Tuning an antibody Fv against a cupin protein

A loop arginine, flanked by a proline and a histidine, stood out at this site on a cupin domain-containing protein from Thermoplasmata. The binder was an antibody Fv. All structures and outcomes were computed, with binding judged from predicted complexes rather than measured.

Target sequence: MKKVSLAEFEASMPEGTKGVEFRPLLAQNVNPPNFYLRVFDISPGGFTPRHTHDWEHEIFVVKGTGKISLSDRYETISEGDAIYVEPNELHQFLNDGTTLMRMICVVPKQKST

Starting Fv: VH: DVQLQESGPGLVKPSQSLSLTCTVTGYSITSGRDLNWIRQFPGNKLEWMGYIMFVGFTFYNPSLKSRISITRDTSKNQFFLQLNSVTTEDTATYYCAIIGRRLIYWGQGTLVTVSA VL: DIVLTQSPTIMSVSPGEKVTLTCSASSSVSSGTLYWYQQKPGSSPKVWIYSASNLASGVPARFSGSGSGTSYSLTISSMEAEDAASYFCLQIYNNRETFGGGTKLELK

Co-folded model of the target and the binder:
Amino acid sequence: MKKVSLAEFEASMPEGTKGVEFRPLLAQNVNPPNFYLRVFDISPGGFTPRHTHDWEHEIFVVKGTGKISLSDRYETISEGDAIYVEPNELHQFLNDGTTLMRMICVVPKQKST
Amino acid sequence: DVQLQESGPGLVKPSQSLSLTCTVTGYSITSGRDLNWIRQFPGNKLEWMGYIMFVGFTFYNPSLKSRISITRDTSKNQFFLQLNSVTTEDTATYYCAIIGRRLIYWGQGTLVTVSA
Amino acid sequence: DIVLTQSPTIMSVSPGEKVTLTCSASSSVSSGTLYWYQQKPGSSPKVWIYSASNLASGVPARFSGSGSGTSYSLTISSMEAEDAASYFCLQIYNNRETFGGGTKLELK
Repeated sequence: MKKVSLAEFEASMPEGTKGVEFRPLLAQNVNPPNFYLRVFDISPGGFTPRHTHDWEHEIFVVKGTGKISLSDRYETISEGDAIYVEPNELHQFLNDGTTLMRMICVVPKQKST
Repeated sequence: DVQLQESGPGLVKPSQSLSLTCTVTGYSITSGRDLNWIRQFPGNKLEWMGYIMFVGFTFYNPSLKSRISITRDTSKNQFFLQLNSVTTEDTATYYCAIIGRRLIYWGQGTLVTVSA
Repeated sequence: DIVLTQSPTIMSVSPGEKVTLTCSASSSVSSGTLYWYQQKPGSSPKVWIYSASNLASGVPARFSGSGSGTSYSLTISSMEAEDAASYFCLQIYNNRETFGGGTKLELK
């Protein structure tokens, strides 16, 4: 068993983001066989890159409210929502609100952004 | 039918601001697609200038970042370009465009000449 | 930033000839966000091919698109007079849009 605490993990600010603190809590540091678990904190006015990739996201919103931009529409996401992003789906997460939005993001081990 | 129409002054003096309006009919600008400004220089090179999203976030070409502003008025179904501190190198045909993944609409373009 | 290079700048072809236009990217790009536009003099650009290989509505079947990574192509199986136009590739990446320099296709 391996435990990693959010408070002990130093955040990074990924390229192409604004107001994002990224913490890959269960990734290269524990070398899991199948999945990486990562946490994104998105400040008000912040966003992730608009992009596509050939793997999926499984996302849970821990706190706050924001938006996901899809191909031709937006969806509001908030605390308690689970979101599945299809492989090759154009997507971007945005915090258009006034409080921090925290998301857990699980991706396949191959690659994550 | 969806129509986009650019309007604004055709002649602007150097160091002043260029301001254009895109008036949209047959499509609500609140429908979630990005509201773009694109220009075409003499010699036919195309340059994406930026867009505004429905949620109000803006993204600009880094070459224009300090000079450009894109805004909208959803009650009039219009969006706007402001380009500050223009030079003769900003002479171009300016297009507004609504861009989704598959559905893409362009205006007819308006020539703006920057000259003393 | 990604640079899209289209060469040659001008291509002259005879009716019925096969045409291949190229778009080269400075680094690998997603085919899902690679577009081709056609523009005739006096008109705004029109989307011609989306997602590298899908023809836009109303585009003749003699057109096709292909490619991946850093190399993409637009092909006309048999040149028609109405195909004379400028063709631009476009990439969407990281909240930016980048046009290629364009190729002017002329009827010989």

Numbering is sequential along each chain; H: and L: mark the binder's heavy and light chains, and unprefixed residues are the target's. Initially that arginine, Arg50, formed a salt bridge with H:Asp34 and hydrogen bonds with H:Tyr51 and CDR-L3. CDR-H2 lay against Phe47, Tyr74 and Leu94, while H:Arg33 paired with Asp72. Each variant was built on the baseline, the best design so far, and its replacements were kept only if it took over that role.

I'd call arginine in place of H:Gly32, with phenylalanine in place of H:Arg101, a heavy loser for predicted binding. No reliable complex emerged. The glycine had sat near Asp72 and Tyr74, perhaps with little room, and the arginine had made a backbone hydrogen bond to Asp72.

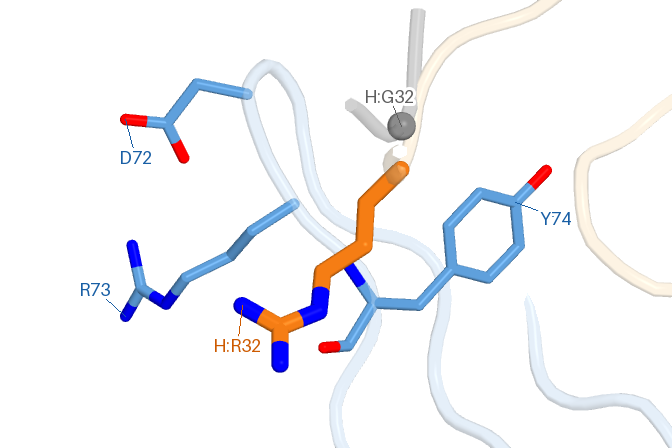
Arginine in place of H:Gly32 near Asp72, Arg73 and Tyr74, with the old side chain gray, the new orange and target residues blue. Throughout, dashed lines are the polar contacts of just the one model drawn; only those that persist from model to model count as bonds in the text.

Modeling suggested that with glutamate in place of H:Val55 and leucine in place of H:Phe57, the binder lost much of its affinity. Its placement became uncertain. Valine had touched Tyr74, and the ring had covered Gly45, Phe47, Leu94 and Asp96, a surface that probably suited neither added charge nor a smaller side chain.

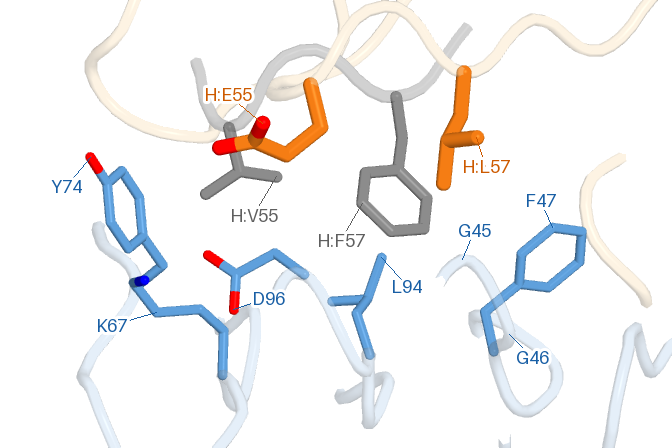
Glutamate at H:55 and leucine at H:57 near Phe47, Tyr74 and Leu94.

With isoleucine in place of H:Val55 and serine in place of L:Gly32, predicted binding was superior to the baseline's. The longer isoleucine kept Tyr74 and reached Lys67, while serine hydrogen-bonded to Thr52 where glycine had offered nothing steady. H:Arg101 also gained a salt bridge to Asp72. This became the baseline.

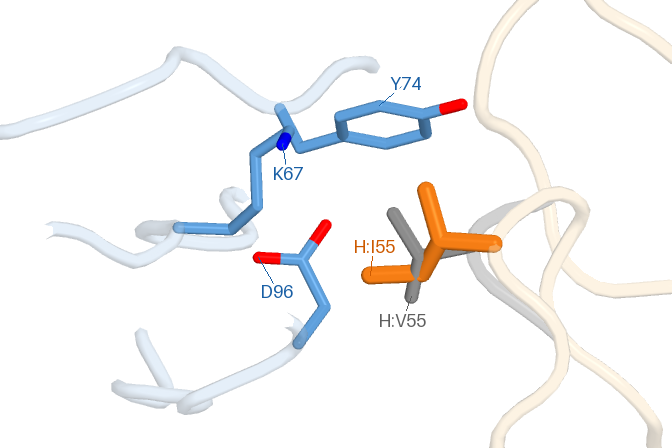
Isoleucine in place of H:Val55 near Lys67, Tyr74 and Asp96.

Computed binding after tyrosine in place of H:Phe57 and glycine in place of L:Ser32 was far weaker, with no dependable pose. The Thr52 bond was forfeited, but the starting design had managed with glycine, so I suspected the hydroxyl added to the ring against Phe47 and Leu94.

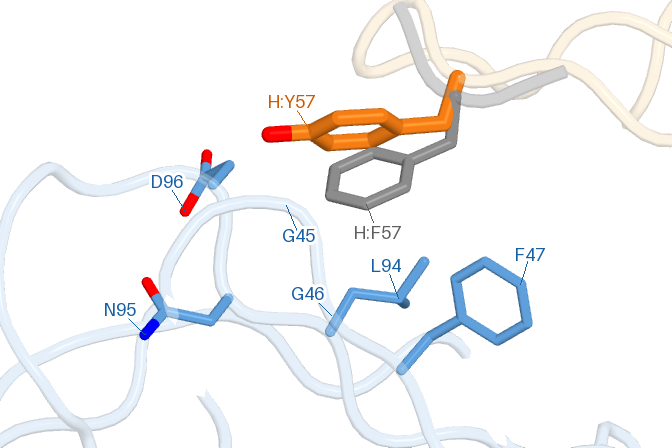
Tyrosine in place of H:Phe57 near Gly45, Phe47 and Leu94, laid onto the earlier design's pose.

I'd call asparagine in place of both H:Thr30 and H:Tyr51, with aspartate in place of L:Asn95, a major predicted loss. The Fv could not be placed reliably. The threonine had no steady contact, but the tyrosine had engaged Arg50, and L:Asn95 had bonded to Gln92 and the Gly16 and Arg50 backbones. Aspartate lacks that amide donor.

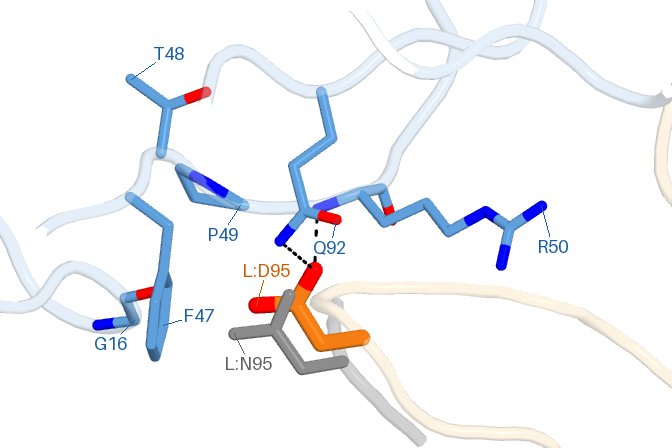
Aspartate in place of L:Asn95 near Gly16, Arg50 and Gln92.

With methionine in place of H:Arg102 and aspartate in place of L:Ser30, modeling suggested that affinity fell. Aspartate turned a glancing contact with Thr52 into a hydrogen bond, and methionine, like arginine, only grazed Asp72. However, the H:Arg101 salt bridge and the L:Asn95 bond to Gly16 disappeared, possibly outweighing the gain.

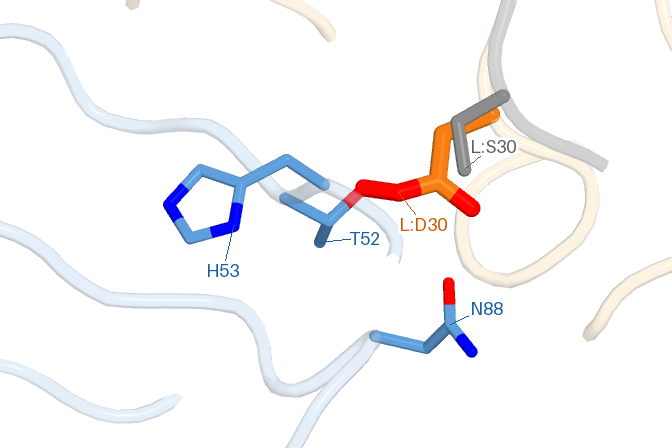
Aspartate in place of L:Ser30 near Thr52, His53 and Asn88.

Alanine in place of H:Ser31, with arginine in place of both H:Tyr51 and H:Ile55, proved far inferior to the baseline in predicted binding. No credible pose remained. Serine had only brushed Asp72, but the arginines replaced residues lying against Arg50 and Lys67, so charge repulsion was plausible.

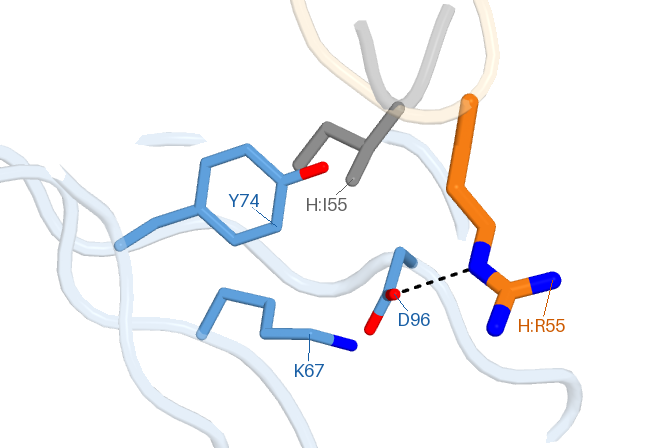
Arginine in place of H:Ile55 near Lys67, Tyr74 and Asp96.

Predicted binding after lysine in place of H:Arg101 and valine in place of L:Thr33 was stronger. Lysine gave up the salt bridge but kept the backbone bond to Asp72 and rested against Ser71. Valine, shaped like threonine but nonpolar, retained Thr52 and added Leu90, a sensible hydrophobic match. Both were carried forward.

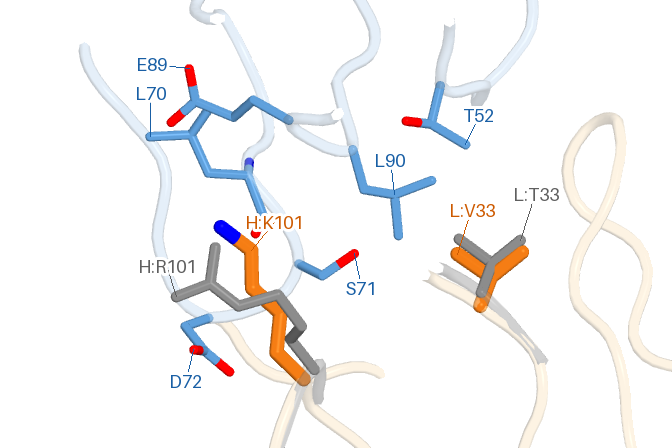
Lysine at H:101 and valine at L:33 near Thr52, Ser71, Asp72 and Leu90.

I'd call glycine in place of both H:Ser31 and H:Arg33, tyrosine in place of H:Asp34 and asparagine in place of H:Met53 a predicted winner. Salt bridges to Asp72 and Arg50 went, as did methionine's packing on Tyr74 and Leu94. In exchange, tyrosine lay against Arg50, Ser69 and Ser71 and hydrogen-bonded to Ser69 and Gln92, while H:Phe54 reached Ser69 and Leu94. The smaller residues touched only lightly and may have made room. All four joined the baseline.

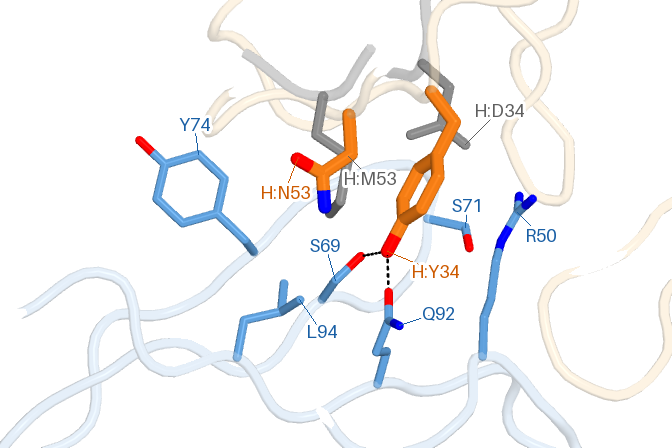
Tyrosine at H:34 and asparagine at H:53 near Arg50, Ser69, Gln92 and Leu94.

Modeling suggested that with serine in place of H:Thr30 and tryptophan in place of H:Tyr34, affinity dropped sharply. Position H:30 still just grazed Tyr74. Tryptophan kept the packing on Arg50 and Ser69 but lost the hydrogen bonds, suggesting that a large ring alone was insufficient.

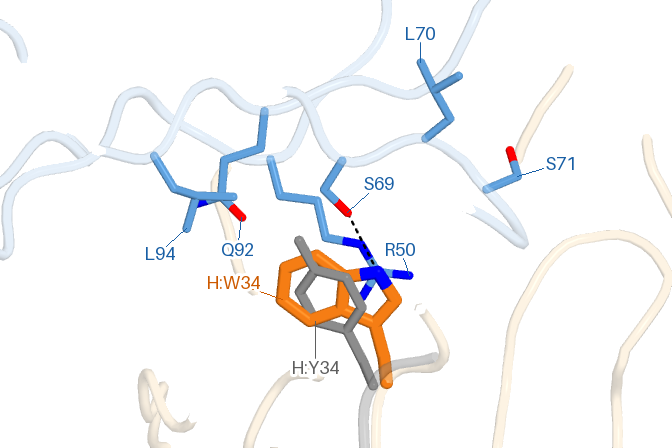
Tryptophan in place of H:Tyr34 near Arg50, Ser69 and Gln92.

Aspartate in place of H:Gly32, tyrosine in place of H:Asn53 and leucine in place of H:Phe59 left predicted binding far below the baseline's. The pose was unresolved. Aspartate brought like charge toward Asp72, tyrosine may have crowded Gln92 and Leu94, and a ring against Phe47 was removed.

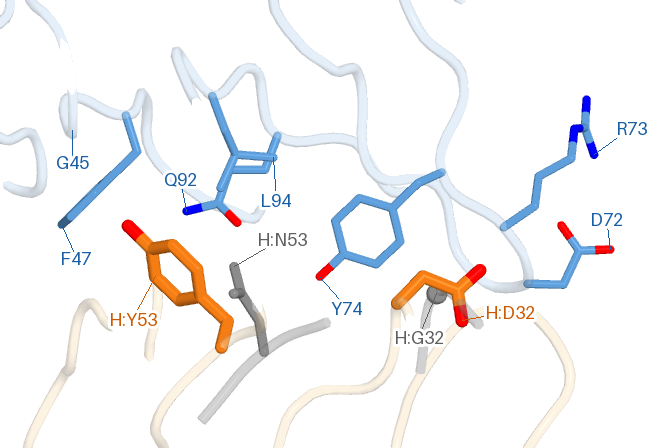
Aspartate at H:32 and tyrosine at H:53 near Asp72, Tyr74, Gln92 and Leu94.

Computed binding after phenylalanine in place of H:Tyr34, tyrosine in place of H:Phe57 and tryptophan in place of L:Tyr93 was much weaker. Without its hydroxyl, H:34 held only Arg50. With one added, H:57 kept Gly45 and Phe47 but lost Leu94 and Asp96. Position L:93 remained marginal beside Arg50.

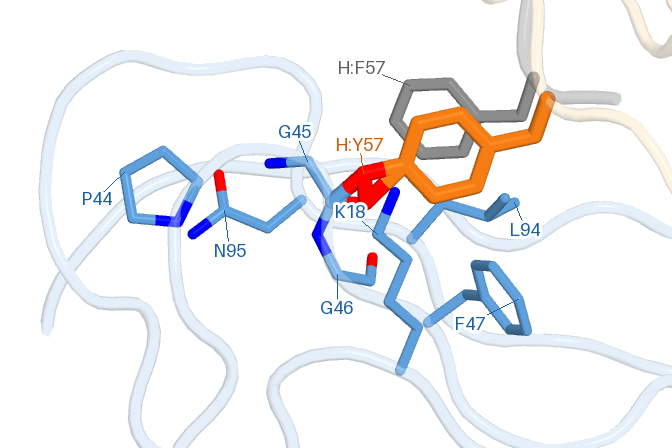
Tyrosine in place of H:Phe57 near Gly45, Phe47 and Leu94.

I'd call tryptophan in place of H:Leu35, valine in place of H:Tyr51 and histidine in place of L:Tyr93 a winner for predicted binding. The contacts did not explain it. Neither new heavy-chain residue touched the target steadily, histidine only skimmed Arg50, and H:Phe54 traded Leu94 for Lys67. This became the baseline.

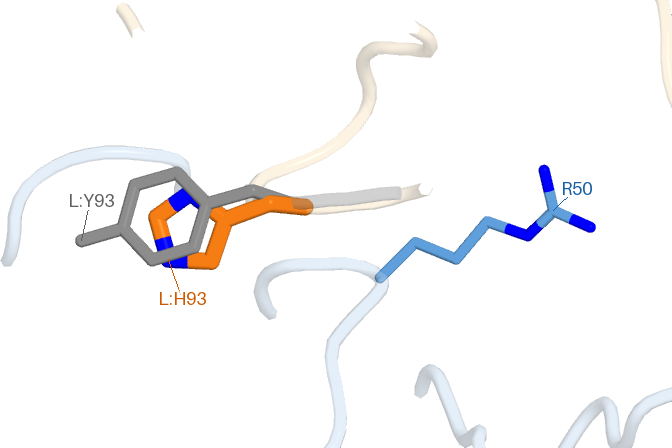
Histidine in place of L:Tyr93 beside Arg50.

With leucine in place of both H:Gly31 and H:Phe59, isoleucine in place of L:Val33 and aspartate in place of L:Asn94, modeling suggested lower affinity. The replaced positions kept their contacts, H:Leu59 added Arg50, and L:His93 gained His51 and Thr52. The lost bond from L:Asn95 to Gln92 offered only a tentative explanation.

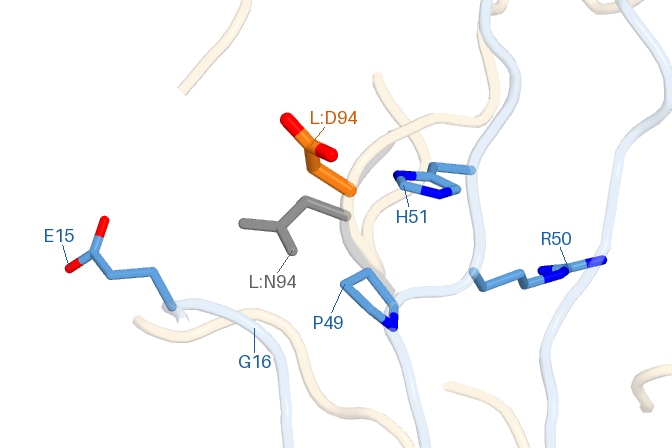
Aspartate in place of L:Asn94 near Glu15, Arg50 and His51.

Phenylalanine in place of H:Asn53, glutamate in place of H:Arg102 and tryptophan in place of L:Asn94 were far inferior to the baseline in predicted binding. No trustworthy complex formed. Asparagine at H:53 had just touched Leu94, while H:102 and L:94 had made backbone bonds to Asp72 and Arg50. Bulky rings or acid beside Asp72 could have disrupted that fit.

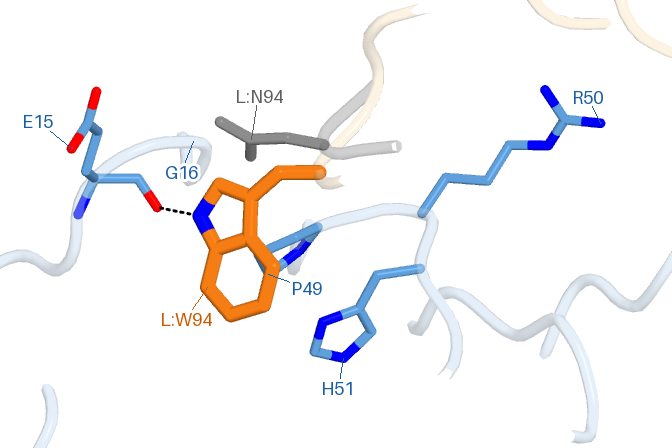
Tryptophan in place of L:Asn94 near Pro49, Arg50 and His51.

Predicted binding after serine in place of both H:Gly32 and H:Tyr34, with tyrosine in place of L:Ser32, was far weaker. H:Ser32 gained bonds to the Asp72 and Arg73 backbones, but H:Ser34 seemed too short to reach Ser69 and Gln92. L:Tyr32 lost serine's bonds to Thr52 and Asn88, and Arg50 lost L:Ile92 and L:Glu97.

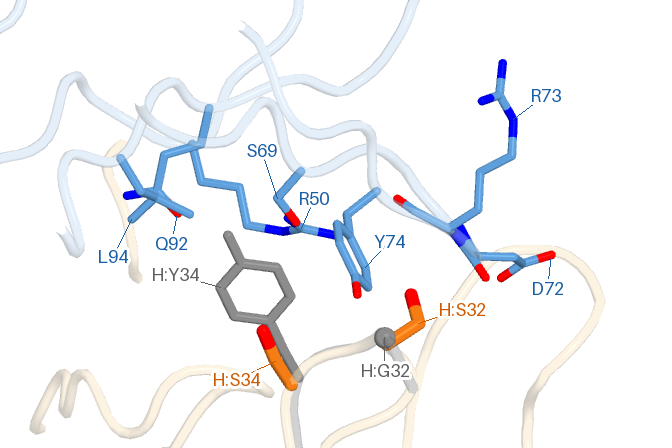
Serines at H:32 and H:34 near Arg50, Ser69, Asp72 and Gln92.

I'd call asparagine in place of H:Lys101, with aspartate in place of L:Ile92, a severe predicted loss. The pose was again uncertain. Lysine had made a backbone bond to acidic Asp72, and isoleucine had nestled against Arg50 and Leu90, where a carboxylate probably could not substitute for hydrocarbon.

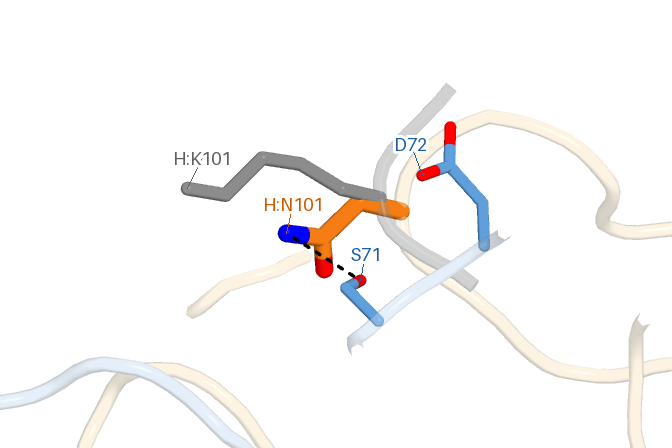
Asparagine in place of H:Lys101 near Ser71 and Asp72.

The best design was therefore the variant that introduced H:Trp35, H:Val51 and L:His93. Its modeled interface was confident, and its predicted binding was far better than at the start.

Final Fv: VH: DVQLQESGPGLVKPSQSLSLTCTVTGYSITGGGYWNWIRQFPGNKLEWMGVINFIGFTFYNPSLKSRISITRDTSKNQFFLQLNSVTTEDTATYYCAIIGKRLIYWGQGTLVTVSA VL: DIVLTQSPTIMSVSPGEKVTLTCSASSSVSSSVLYWYQQKPGSSPKVWIYSASNLASGVPARFSGSGSGTSYSLTISSMEAEDAASYFCLQIHNNRETFGGGTKLELK

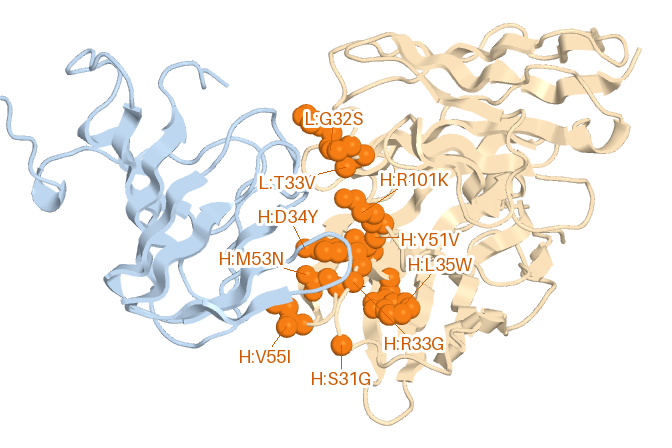
The final complex, target pale blue and binder pale orange, with side chains that differ from the start as orange spheres.

The predictions favored surrounding Arg50 with mixed chemistry: packing from H:Tyr34 and L:Ile92, backbone bonds from L:Asn94 and L:Asn95, and a salt bridge from L:Glu97. Tyrosine suited H:34, apparently because it supplied both a ring and a hydroxyl reaching Ser69 and Gln92. The surface from Phe47 across Leu94 to Tyr74 preferred nonpolar partners, with phenylalanines at H:54, H:57 and H:59 and isoleucine at H:55. Asp72 took backbone bonds from H:101 through H:103, with basic side chains favored at the first two positions. Around Thr52, Asn88 and Leu90, the models preferred a small hydrogen-bonding serine at L:32 and valine at L:33.

The predictions argued against any side chain at H:32, rings at H:53, charge at H:55 or L:92, tyrosine or leucine at H:57, and giving up H:Tyr34. Since every variant combined replacements, these preferences remained inferences about individual positions.